# Nanobody edits against the Mth938 domain-containing protein

The target, Mth938 domain-containing protein: MASPKIASLSWGQMKVQGSTLTYKDCKVWPGGSRAWDWRETGTEHSPGVQPADVKEVAEKGVQTLVIGRGMSEALKVPPSTVEYLEKQGIDVRVLQTEQAVKEYNALVAQGVRVGGVFHSTC

The starting nanobody, numbered sequentially along its chain: EVQLVESGGGLVQPGRSLTLSCAASGFSVEVFFMGWYRQAPGKQRELVAAIGVRKTYYADSVKGRFTISRDNAKNSIYLQMNSLRPEDTALYYCARVANIVTGEADVWGQGTQVTVSS

Predicted structure:
């Protein structure tokens, strides 16, 4: 299954190819997407993204996982989360969300099995 | 057209060194995980070494002896094989790794033979 393109990004709104939903925060993987609901893991801007937030995407067998840490870069990504992914052989890209979407879509266009978690507000 | 072409195989004596090369076309090696696999007679194909953007992987049987590398300008990957043993005798394949956990690959070269014998 190919990774879906992120069709649009604006403050608090993301659309993903193949989904009728508009997301504030989203997870994407080869063949799918869904809302990234921080209540499921107890995630907050600090200490930031937890291994539990990225586990579902990592388990899809992606070679690269892109983390969009907010339009203003307010969402922290602790080293422990990056290490969790790297220990599984996953290349991790942590970027401001506009840059993250650009890089994610470039990888999609090249046929890379890429996944991501994106925060579209602060 | 996506293609991988291996070269550099041959007959070598135990303890010697050999460098395999793999040229890619139709895609950029820079953004994919790339790997070397080998298949000895009567055995299943196994991942020997893999290279991602910032990390490498080696099978236990080759750690310390083999080195995978990438040259993005030449769109190529290499396998430096030192201290070769008869057990390293196999057909060596360059591949584009689709799943690093399972070792599945989606693009294969035709292979280059390495024979280690006295």

All structures and outcomes here are computed predictions, and none has been checked by experiment.

## Round 1: F32→R and I100→T

The starting nanobody is the first template, the running best on which edits are made. Its F32, in CDR1, rests against target G111 and V112, and its I100, in CDR3, against target G89. Replacing both brings a large predicted loss, so the template stands. The variant cannot be placed reliably on the target. Both edits make nonpolar contacts more polar, and either could be responsible.

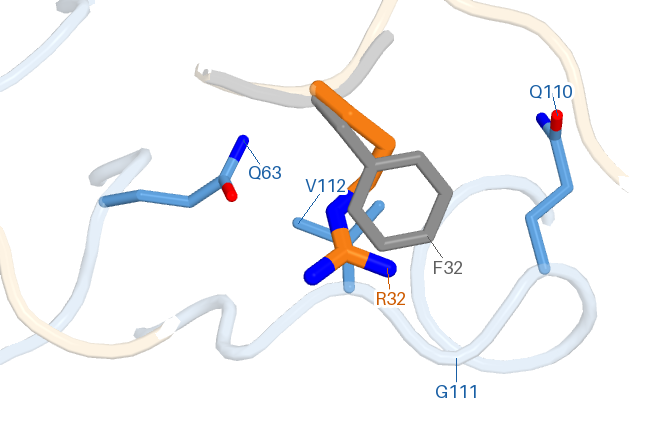
F32→R overlaid on the earlier pose near target Q63, Q110, G111 and V112, with the old side chain gray, the new one orange and target residues blue. Throughout, dashed lines are the polar contacts of just the one model drawn; the discussion ignores those that don't recur across predictions.

## Round 2: F33→L

Binder F33, in CDR1, lies against target Q63, G89 and D91, and its backbone hydrogen-bonds to Q63. With leucine, computed binding goes down, and F33 stays. No dependable pose emerges, but a branched side chain may cover this surface less well than a flat ring.

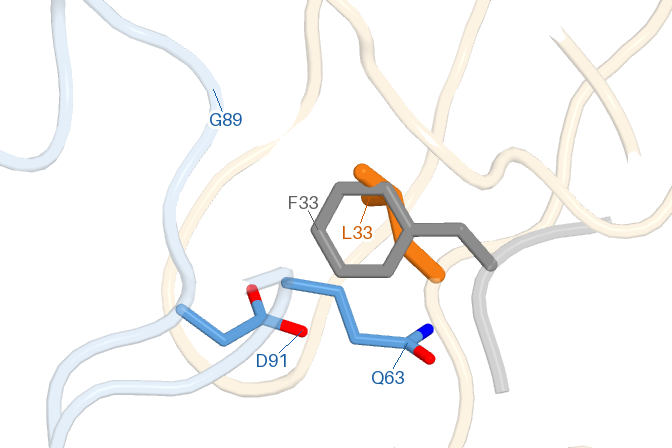
F33→L beside target Q63, G89 and D91.

## Round 3: V101→Y

In the binder's CDR3, V101 only grazes target Q88. Tyrosine reduces predicted binding and is dropped. Its contacts are uncertain, though a large, rigid ring may be awkward to fit beside this target helix.

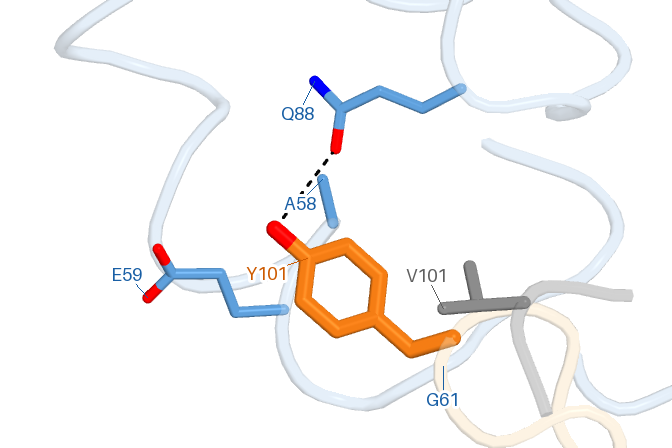
V101→Y with target A58, E59, G61 and Q88.

## Round 4: F33→E and K55→Y

Binder F33 covers target Q63, G89 and D91, while K55, in CDR2, forms a salt bridge with target E86. The pair gives a predicted loss and is set aside. The binding geometry is unresolved. Glutamate could repel target D91, and tyrosine cannot form a salt bridge, but these effects cannot be separated.

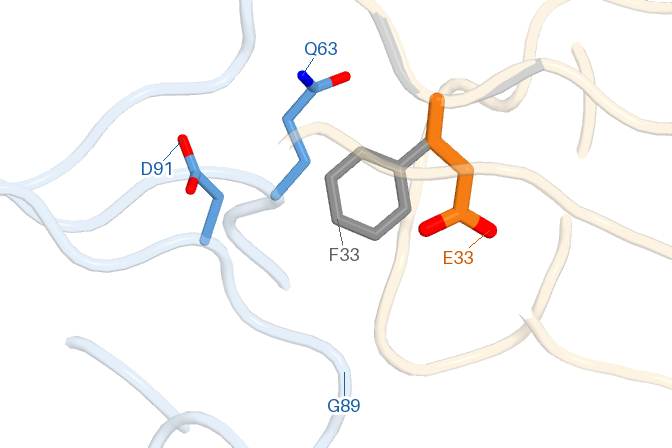
F33→E overlaid on the earlier pose, with target Q63, G89 and D91.

## Round 5: I100→L

Binder I100 sits against G89 in a target loop. With leucine, computed binding goes up sharply, and this variant becomes the template. L100 only brushes G89 in this pose, so the contacts do not explain the gain. Moving the side chain's branch away from the backbone may let CDR3 settle more comfortably.

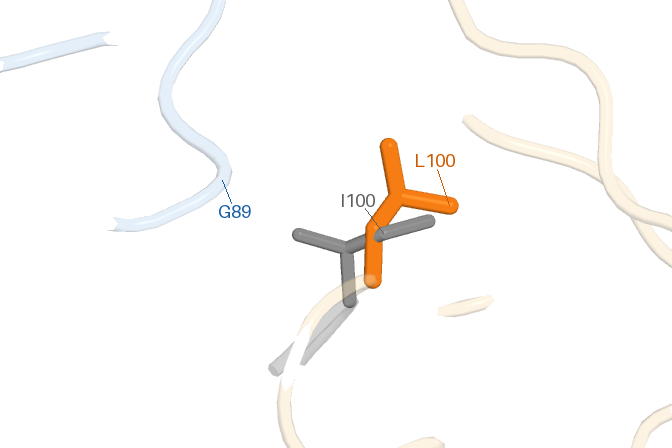
I100→L near target G89, with the old binder overlaid on the new pose.

## Round 6: V53→R

Binder V53, in CDR2, touches D91 on a target strand. Arginine improves predicted binding and joins L100 in the template. R53 lies along target D91 and R93, forms a salt bridge with D91 and hydrogen-bonds to the backbone of target V92. These bonds appear to outweigh both the nearby positive charge of R93 and the loss of binder F33's backbone hydrogen bond to target Q63.

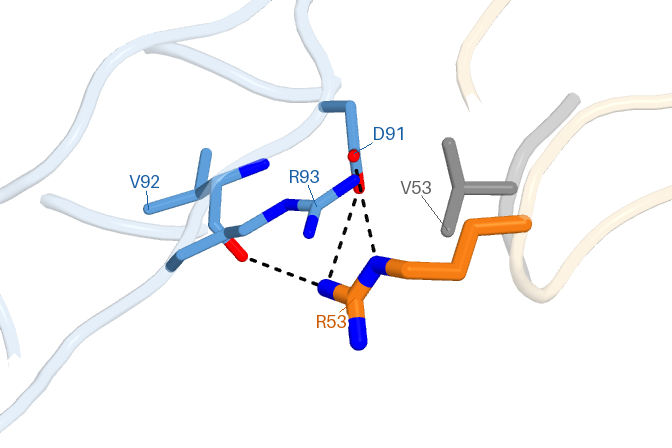
V53→R beside target D91, V92 and R93.

## Round 7: V101→S

In the current template, V101 rests against target Q88. Serine leaves predicted binding essentially unchanged, and valine is retained. S101 makes only glancing contact with Q88, which suggests that close packing here contributes little.

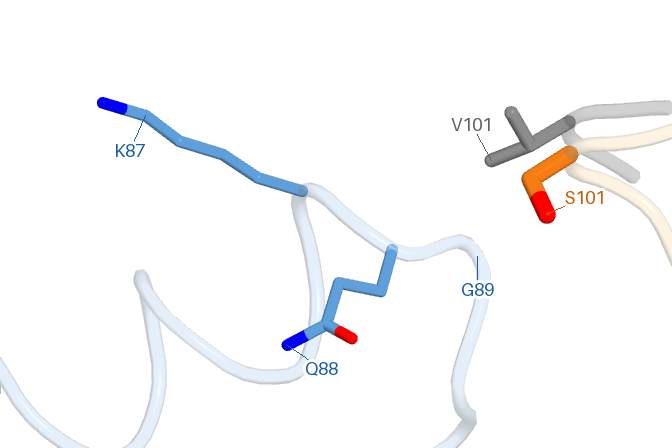
V101→S with target K87, Q88 and G89.

## Round 8: K55→I and L100→I

Binder K55 lies against target E86 and pairs with its charge, while binder L100 contacts target G89. Computed binding drops steeply, and neither edit is kept. Both isoleucines touch G89, as does binder F33, and the lysine's salt bridge is gone. Undoing round 5's large predicted gain could account for the loss, so this pair says little about K55→I alone.

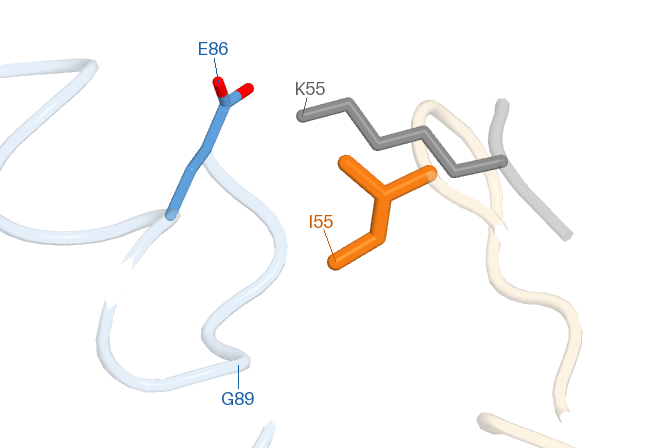
K55→I near target E86 and G89.

## Round 9: V31→H

Binder V31, in CDR1, nestles against target L107, Q110 and V112, with its backbone hydrogen-bonded to target Q63. Histidine causes a large predicted loss, so valine stays. H31 keeps the hydrogen bond and the Q110 contact but loses L107 and V112. The larger, more polar ring probably fits this hydrophobic patch poorly.

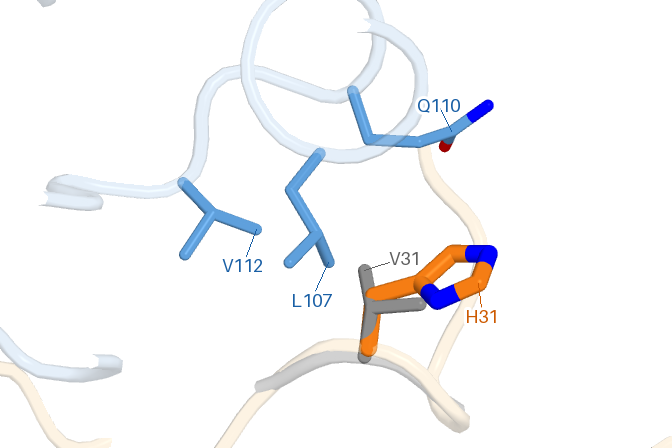
V31→H beside target L107, Q110 and V112.

## Round 10: V31→H and F33→Q

Binder V31 meets target Q63, L107, Q110 and V112, and binder F33 now touches target Q63 and D91. Predicted binding is greatly reduced, leaving the template as it is. No trustworthy pose is found. V31→H is already costly alone, so the glutamine's share is unknown.

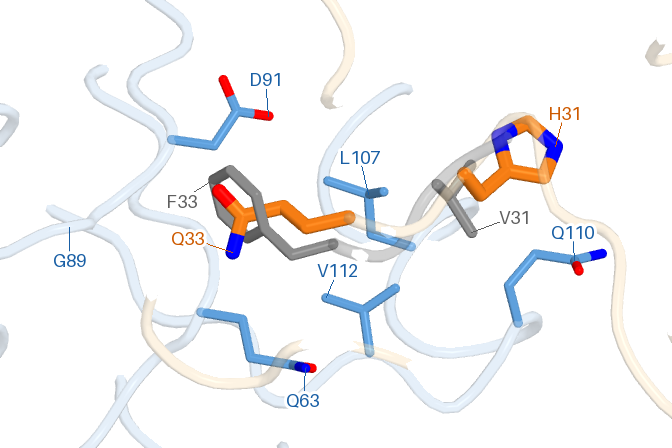
V31→H and F33→Q with target Q63, G89, D91, L107, Q110 and V112.

## Round 11: S28→Y

Binder S28, in CDR1, just reaches target Q110. Computed binding goes down with tyrosine, and serine remains. Y28 makes no better contact with Q110, while binder F33 loses its packing against target Q63. The extra bulk may shift the loop without adding a useful interaction.

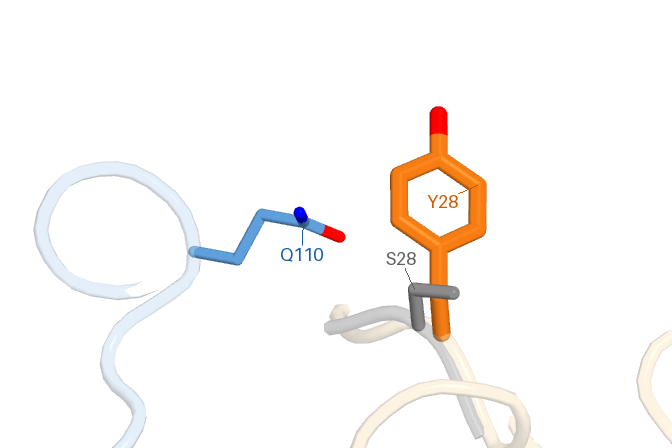
S28→Y near target Q110.

## Round 12: F32→W

The ring of binder F32 lies on target loop residues G111 and V112. Tryptophan gives a predicted loss and is not carried forward. W32 keeps both contacts, but binder V31 loses target V112, and binder R53 loses its packing against target D91 and its hydrogen bond to target V92. The larger ring seems to nudge the rest of the interface out of position.

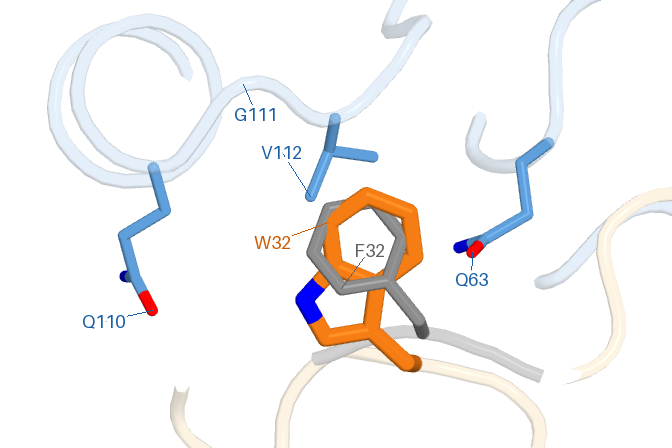
F32→W with target Q63, Q110, G111 and V112.

## Round 13: R53→L

Binder R53 runs along target D91 and R93, with a salt bridge to D91 and a hydrogen bond to the target's V92 backbone. With leucine, computed binding falls sharply, so arginine stays. L53 still touches D91 and R93 and makes a backbone hydrogen bond to D91, while binder F33 gains contact with target G89. These contacts apparently cannot replace the bonds made by arginine's charged tip.

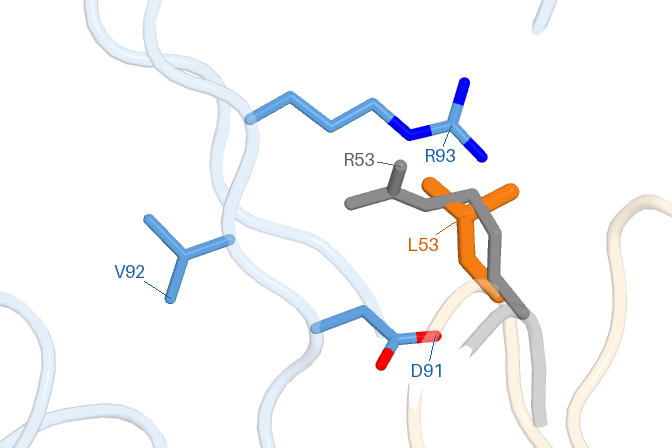
R53→L beside target D91, V92 and R93.

## Round 14: V31→I and F32→N

Together, binder V31 and F32 cover target L107, Q110, G111 and V112, and V31 hydrogen-bonds to target Q63. The result is a large predicted loss, and both edits are discarded. The pose is too uncertain to read. Added bulk at 31, the missing ring at 32, or both could be the cause.

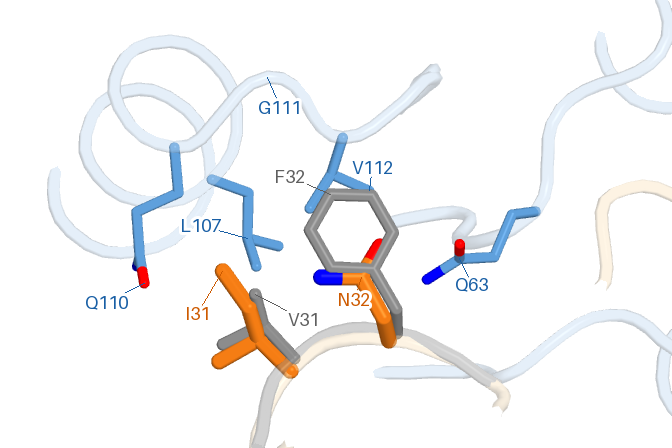
V31→I and F32→N overlaid on the earlier pose, with target Q63, L107, Q110, G111 and V112.

## Round 15: V31→I

Here the only edit is to binder V31, which fits against target L107, Q110 and V112. Predicted binding is strongly reduced, and the template keeps valine. I31 holds on to Q110, V112 and the backbone hydrogen bond to target Q63, but loses L107, as histidine does. Since isoleucine is also hydrophobic, size and shape probably matter as much as chemistry here.

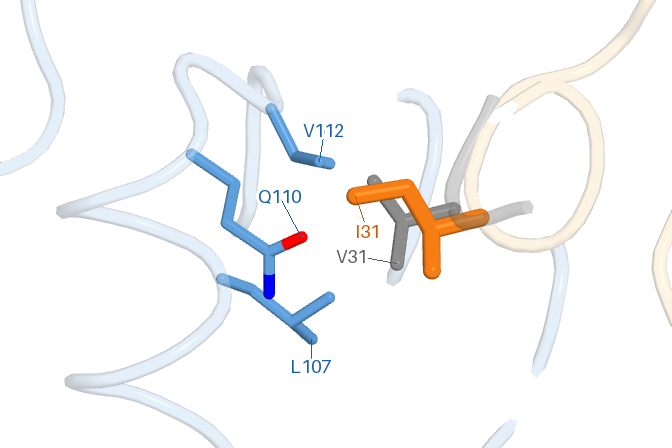
V31→I beside target L107, Q110 and V112.

## Round 16: K55→I and V101→R

Binder K55 forms its salt bridge with target E86, and binder V101 leans on target Q88. Computed binding goes up, and both edits enter the template. I55 lies against target E86 and G89, while R101 only skims Q88. Binder F33 gains contact with G89, and binder R53 loses its packing against target D91 but keeps the salt bridge.

In this design binder R54 pairs with E86, which may make the lysine dispensable. Neither edit can be credited alone, but the contrast with round 8 points to L100→I as the likelier problem there.

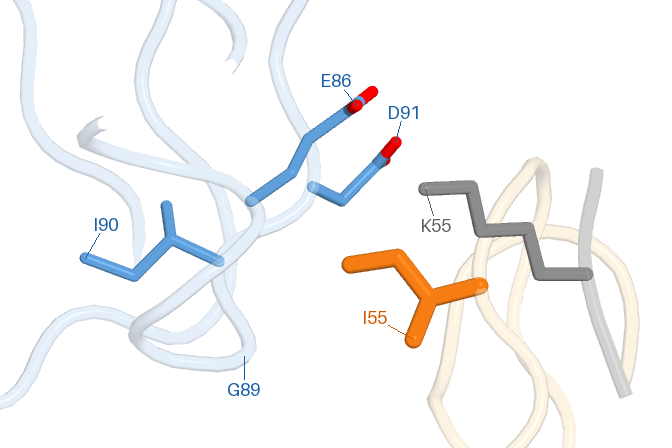
K55→I with target E86, G89, I90 and D91.

## The final design

The round 16 variant is the best overall. It carries V53→R, K55→I, I100→L and V101→R, and shows a large predicted gain over the start, with a confidently modelled interface.

Its sequence: EVQLVESGGGLVQPGRSLTLSCAASGFSVEVFFMGWYRQAPGKQRELVAAIGRRITYYADSVKGRFTISRDNAKNSIYLQMNSLRPEDTALYYCARVANLRTGEADVWGQGTQVTVSS

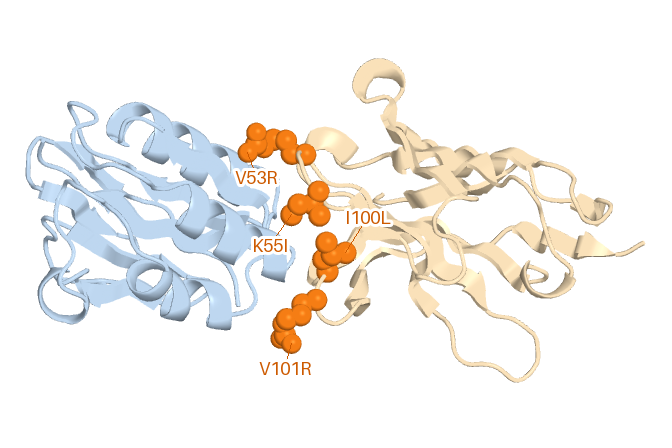
The final complex, with the target pale blue, the binder pale orange and the side chains that differ from the start as orange spheres.

## What this target wants from a binder

In CDR1, the predictions favor closely fitted nonpolar side chains: valine at 31 against target L107, Q110 and V112, phenylalanine at 32 on target G111 and V112, and phenylalanine at 33 across target Q63, G89 and D91.

In CDR2, they favor arginine at 53, reaching target D91 and the V92 backbone. Binder R54, never varied, pairs with target E86, and isoleucine at 55 is favored when combined with arginine at 101. In CDR3, leucine at 100, beside target G89, is strongly preferred to isoleucine.

The predictions argue against enlarging binder residues 31 or 32, replacing the ring at 33, putting an aliphatic side chain at 53, or adding tyrosine at the peripheral positions 28 and 101.